The target is DNA-directed RNA polymerase subunit Rpo11 from Nitrososphaerota.

Target sequence: MKAELENYKSNEVNLNVSEDISILYIVQHELLNQKEVEFAGVVLKHQLKEDFSFRIVTKKSKPLDVLHKALQSSSDNAVKVKEMIESEINKEKSAGSA

Starting minibinder: MTQAEVYRLMRRKGPVVEAYRPLFEAWLASDESDDSEAFARIAEEGERRLREFAAAVGRPLAS

This is the structural model for those sequences.
């Protein structure tokens, strides 16, 4: 994973991100849950590469602060998703036992 | 994890499922969609990649 700041202002940041678009959409979802976030969006830069521009615009908060909060929330959710998966697998094992 | 198990997870409504819908959909489109162990690896990789993202922007997550 590579992420480089392209530019930033007090309420806006653009990142050049080399990552799976699914990861970027997960982060975008958590950003849009924050009232301070006016815009969060992903733009494909190169069709042959997973190379994206990620833009965040906030009302008053610093963009990297809202991003950090979104990344923490997304990471906490990843733990819960893993637990949900493990629970579903265990249900299948129990159902398969005589 | 089977496709049926993934569908059961996706039918659960809530902020966690909605947040991770793009990962579920990418997995269903992949060549590994009938392998529950592959799905578990993809979900686990998501957490690591998010931690790497935070580190890359200079704001590492708490361990």
């Amino acid at each position: 994973m590579k992420a480089e700041l392209e530019n930033y202002k007090s309420n806006e940041v653009n990142l050049n991100v080399s990552e799976d678009i699914s990861i970027l959409y997960i982060v975008q979802h958590e950003l849009l849950n924050q009232k301070e976030v006016e815009f969060a969006g992903v733009v494909l830069k190169h069709q042959l590469k997973e190379d994206f521009s990620f833009r965040i615009v906030t009302k008053k908060s610093k963009p990297l602060d809202v991003l950090h909060k979104a990344l923490q929330s997304s990471s906490d959710n990843a733990v819960k998703v893993k637990e949900m998966i493990e629970s579903e697998i265990n249900k299948e094992k129990s159902a398969g036992s005589a | 994890m089977t496709q049926a198990e993934v569908y059961r997870l996706m039918r659960r409504k809530g902020p966690v499922v909605e947040a991770y819908r793009p990962l579920f959909e990418a997995w269903l489109a992949s060549d590994e969609s009938d392998d529950s162990e592959a799905f578990a690896r993809i979900a686990e990789e998501g957490e690591r990649r998010l931690r790497e993202f935070a580190a890359a922007v200079g704001r590492p997550l708490a361990s």

Every structure and every verdict on binding below comes from computation, and none from experiment.

The first mutant, Glu5Lys/Leu9Val in binder helix 1, is predicted to bind about as tightly as the starting design. Lys5 removes a like-charge pairing with target Glu92 and lies against Glu88, Ile89 and Glu92, while the smaller Val9 keeps leucine's contacts with target Met84, Ile85 and Glu88. The substitutions may each be neutral or may cancel. The starting design remains the template, the best design so far and the basis of the next mutant.

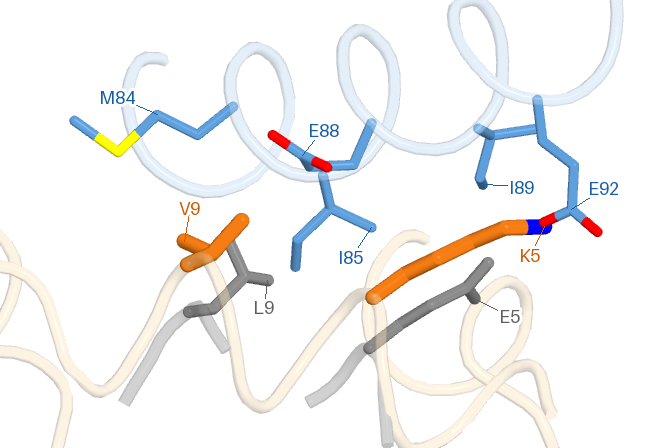
Glu5Lys/Leu9Val near target Met84, Ile85, Glu88, Ile89 and Glu92, with old side chains in gray, new ones in orange and target residues in blue. Here and below, any dashes link polar atoms that lie close in one sampled model; some don't hold up in repeat predictions, and the text doesn't count them.

Ala43Leu, in binder helix 3, comes out far ahead in the prediction. Alanine only grazes target Val81 and Ile85, whereas leucine rests against Val81 and Lys82. The larger nonpolar side chain probably fills a gap between the helices and shields their surfaces from water. This mutant becomes the template.

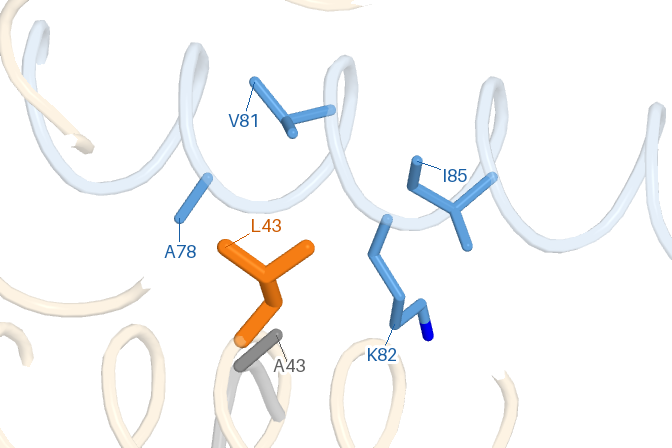
Ala43Leu beside target Ala78, Val81, Lys82 and Ile85.

Leu9Arg/Lys13Met, in helix 1, is computed to be roughly neutral and is not kept. Arg9 forms a salt bridge with target Glu88 but gives up leucine's contact with Ile85. Met13 reaches target Lys80, Val81 and Met84, where lysine meets only Met84. The added contacts bring no net gain, and the two effects cannot be separated.

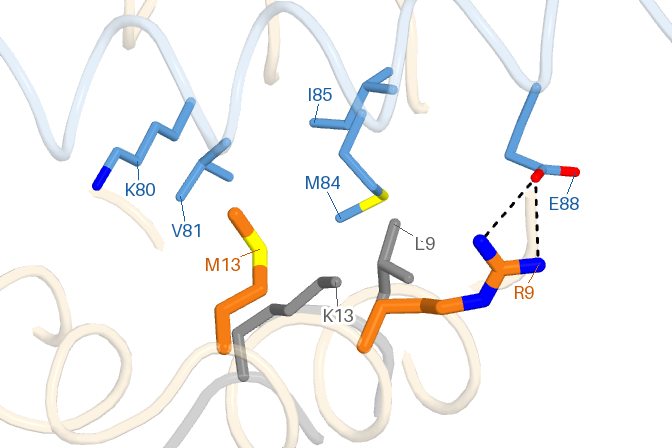
Leu9Arg/Lys13Met with target Lys80, Val81, Met84, Ile85 and Glu88.

Leu43Ala/Arg49Gln, in helix 3, is predicted to bind more weakly than the template. Alanine loses target Val81, and Gln49 stays against target Ile23 but lacks arginine's salt bridge to Glu19. Undoing the favorable leucine probably contributes, while the separate cost of losing the bridge is unknown.

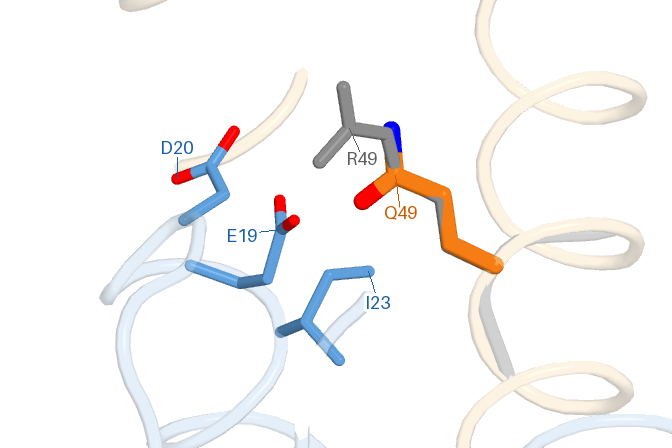
Arg49Gln near target Glu19, Asp20 and Ile23.

Glu5Gln/Phe39Ile, spanning helices 1 and 3, comes out behind in the prediction. Gln5 replaces the like-charge pairing with a hydrogen bond to target Glu92, and Ile39 touches target Ile85 as phenylalanine does. Elsewhere, hydrogen bonds from binder Met1 to target Glu92 and from binder Tyr20 to target Ala78 disappear. The fit may have shifted, but neither substitution can be blamed alone.

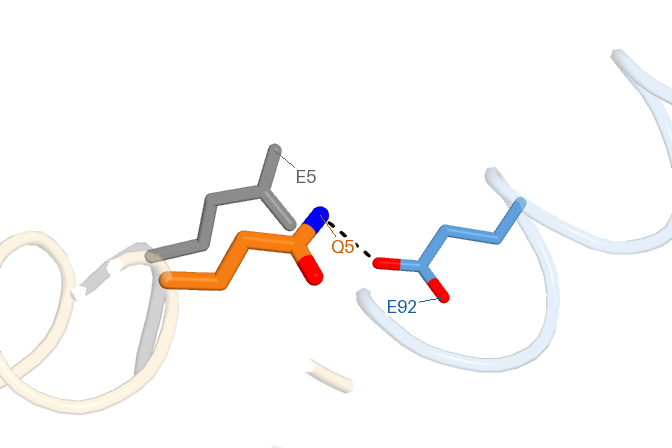
Glu5Gln next to target Glu92.

Glu5Tyr is computed to be unfavorable. The ring removes the negative charge near target Glu92 and leans on Glu88, but binder Met1, Lys13 and Ser36 lose their respective contacts with target Glu88, Met84 and Ile89. Relieving the repulsion seems insufficient to improve this interface, and a bulky replacement may unsettle the packing around it.

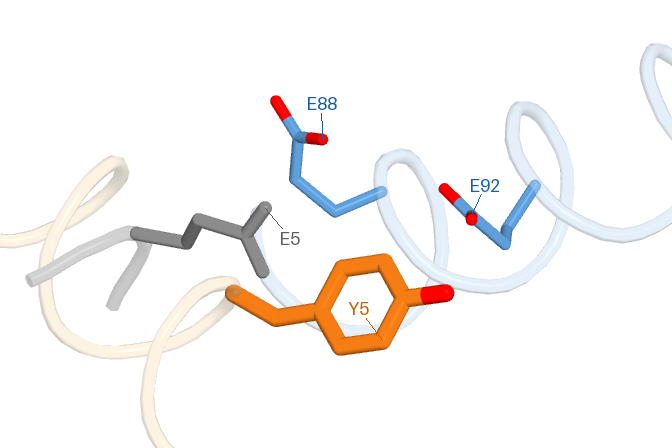
Glu5Tyr near target Glu88 and Glu92, with the old binder superimposed on the new pose.

With Pro22Arg in helix 2, the design is less likely to bind, by the model. Proline sits against target Ser22, while arginine lies against Tyr25 instead and gains no salt bridge. Trading a compact, rigid residue for a long, flexible one plausibly costs more than the new contact returns.

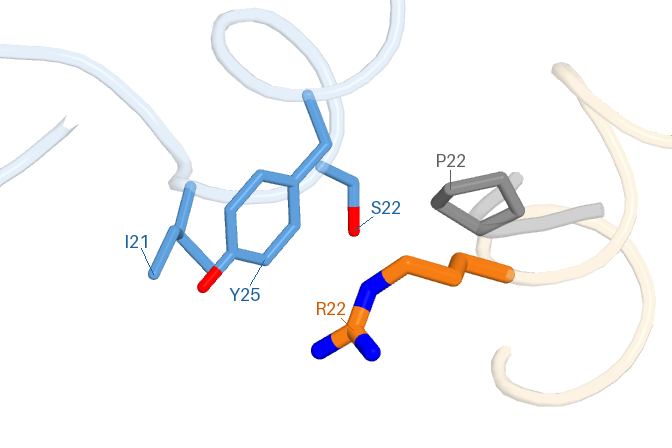
Pro22Arg beside target Ile21, Ser22 and Tyr25.

Leu43Asp is predicted to bind more weakly. Aspartate touches target Lys82 and Ile85 but loses Val81, and it forms no salt bridge despite the neighboring lysine. A carboxylate is costly to remove from water, which probably makes it a poor match for this largely nonpolar patch.

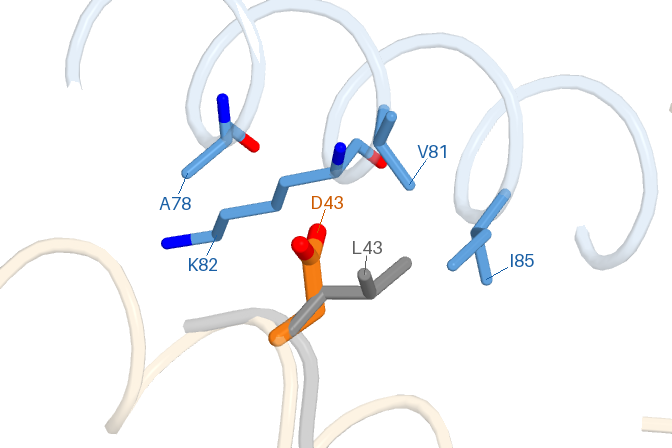
Leu43Asp among target Ala78, Val81, Lys82 and Ile85.

Ala62Val, in the binder's C-terminal loop, falls behind in the prediction. Both residues hydrogen-bond to target Gln72 through their backbone, and the branched side chain finds no new partner. The contacts do not explain the decline. The template still carries only Ala43Leu.

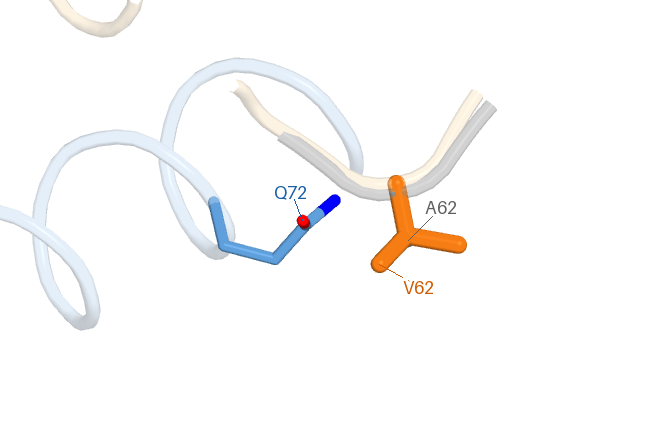
Ala62Val next to target Gln72.

Lys13Met/Ser36Pro, in helices 1 and 3, is predicted to bind more tightly and becomes the template. Met13 extends lysine's contact with target Met84 to Lys80 and Val81, while Pro36 meets target Ile89 just as serine does. Methionine may bury more nonpolar surface, and proline may stiffen the backbone early in its helix. Neither can take sole credit, particularly as Met13 gives no net gain when paired with Arg9.

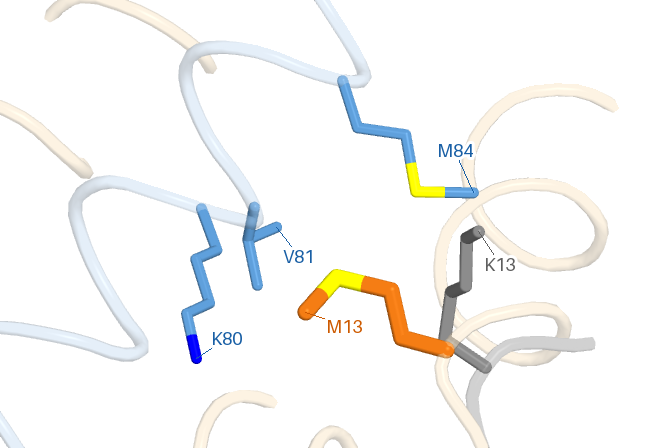
Lys13Met with target Lys80, Val81 and Met84.

Leu43Phe is computed to be strongly unfavorable. The ring keeps target Val81 and Lys82 and adds Ile85, while binder Glu47 loses target Ala78. These contacts alone do not account for so large a drop, but a broad, rigid ring may fit poorly between the helices. With alanine and aspartate also trailing leucine, the site appears to select for both size and hydrophobicity.

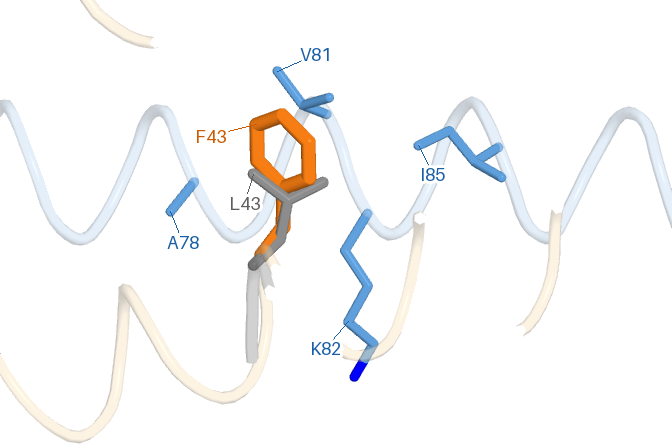
Leu43Phe against target Ala78, Val81, Lys82 and Ile85.

Phe53Tyr, in helix 3, comes out far behind in the prediction. Phenylalanine occupies a hydrophobic pocket lined by target Met1, Ala3, Leu15, Val17, Leu24, Val27, Phe54 and Leu71. Tyrosine retains only Leu71 from this lining and hydrogen-bonds to target Glu19 instead. The pocket probably offers the hydroxyl no room or no polar partner, so the ring settles outside it.

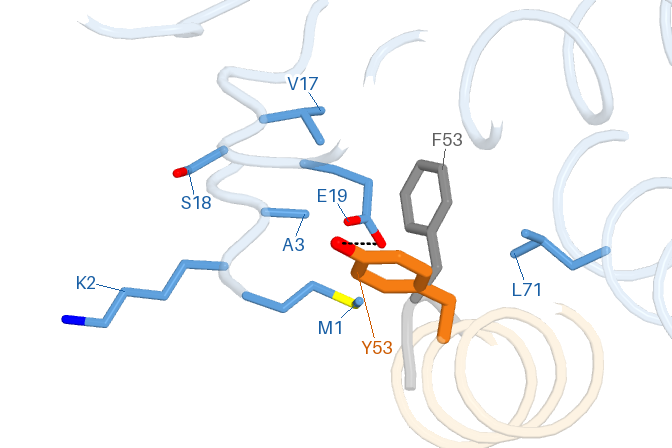
Phe53Tyr with target Met1, Ala3, Val17, Glu19 and Leu71.

Arg59Pro, in the C-terminal loop, makes binding less likely, by the model. Arginine forms a salt bridge with target Asp65, hydrogen-bonds to the backbone of Leu64 and bonds to His68 through its own backbone. Proline, which lacks both the charge and a backbone NH, merely brushes His68. A new hydrogen bond from binder Gly58 to that histidine replaces one from binder Pro60, and apparently does not make up for the arginine.

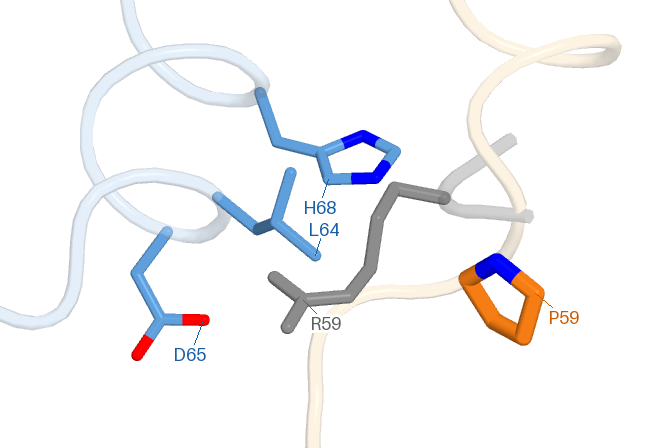
Arg59Pro near target Leu64, Asp65 and His68.

Tyr20Met, in helix 2, is computed to be favorable and is carried into the template. Methionine keeps the contacts with target Ile26, Asn77 and Ala78 but gives up tyrosine's hydrogen bonds to the backbone of Ser74 and Ala78. Binder Met10 and Phe39 now reach target Val81 and binder Pro22 reaches target Tyr25, although binder Leu9 and Glu47 lose some packing. The flexible side chain may let the helices settle together in a way that outweighs the lost bonds.

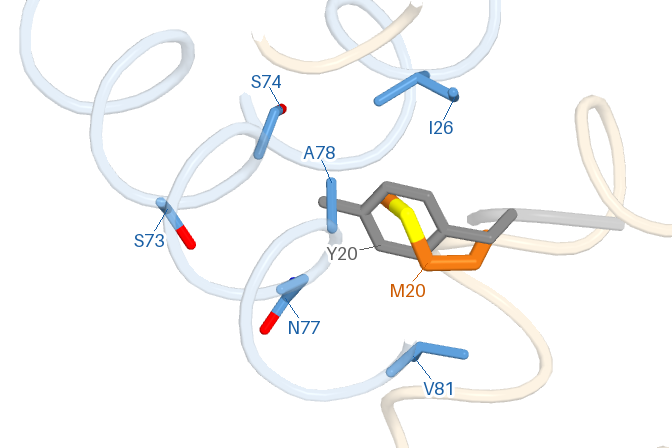
Tyr20Met among target Ile26, Ser74, Asn77, Ala78 and Val81.

Phe53Leu comes out about level in the prediction, so the template keeps phenylalanine. Of the target's pocket residues, leucine touches only Leu71, and the contacts do not explain why this costs so little. Tyrosine loses the same pocket contacts and fares far worse, which suggests that its penalty arises from accommodating the hydroxyl-bearing ring more than from lost packing.

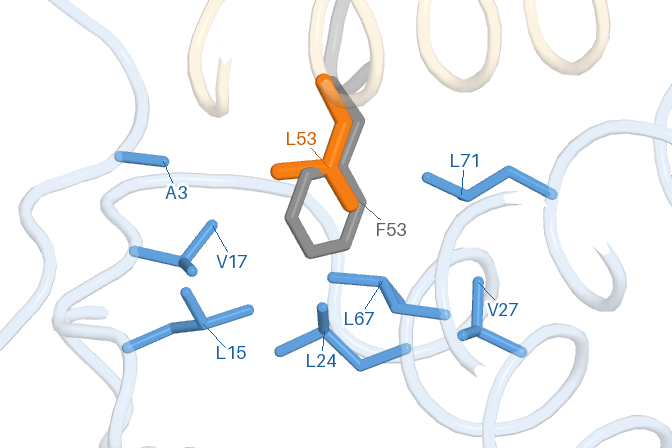
Phe53Leu with target Ala3, Leu15, Val17, Leu24, Val27, Leu67 and Leu71.

Leu9Phe, in helix 1, is predicted to bind more weakly. The ring adds target Ile85 to leucine's contacts with Met84 and Glu88, but binder Met10 and Met13 both lose target Val81, and Met13 also loses Lys80. Despite gains at binder Val16 and Glu47, the extra bulk may lift the neighboring methionines away from the target helix.

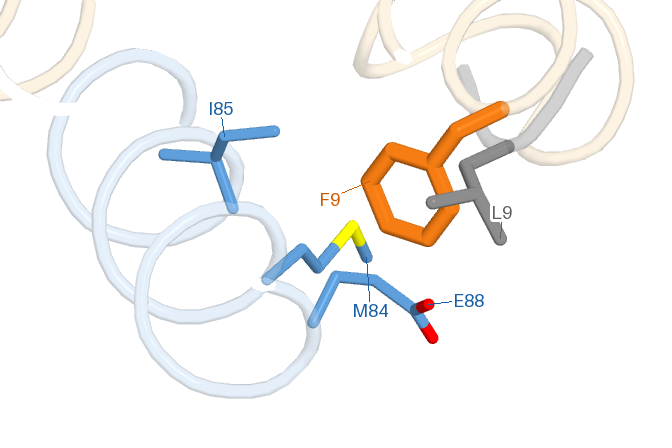
Leu9Phe beside target Met84, Ile85 and Glu88.

The best design of the series carries Lys13Met/Tyr20Met/Ser36Pro/Ala43Leu. It has a confidently modelled interface and is predicted to bind far more tightly than the starting design.

Final sequence: MTQAEVYRLMRRMGPVVEAMRPLFEAWLASDESDDPEAFARILEEGERRLREFAAAVGRPLAS

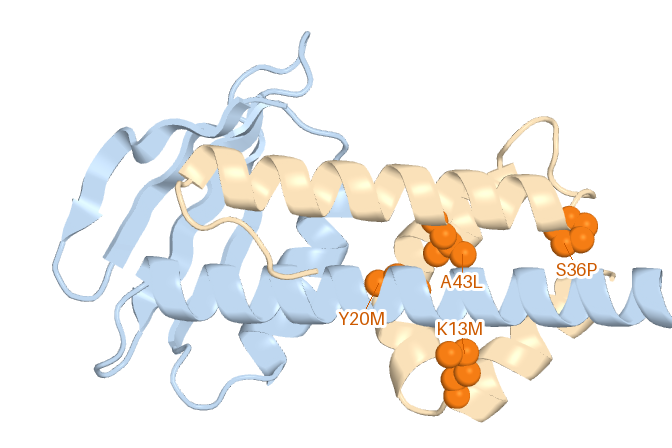
The final complex, with the target in pale blue, the binder in pale orange and the side chains that differ from the start as orange spheres.

Against this target, the predictions favor medium-sized nonpolar side chains along the target helix that bears Ala78, Val81, Met84 and Ile85. The clearest preference is for leucine at binder position 43, where alanine, aspartate and phenylalanine all fall behind. Methionine is favored over tyrosine at position 20, and Met13 and Pro36 are supported as a pair. Position 53 calls for a nonpolar residue near target Leu71, with phenylalanine or leucine serving about equally and tyrosine strongly disfavored.

The predictions also favor keeping binder Arg59 against target Asp65 and His68, along with binder Pro22, Ala62 and, less certainly, Arg49 opposite target Glu19. They argue against aromatic bulk at binder positions 5, 9 and 43, and no mutant that removes the charge of Glu5 comes out ahead. Overall, matching a side chain's size and polarity to its site appears to matter more than adding contacts or hydrogen bonds.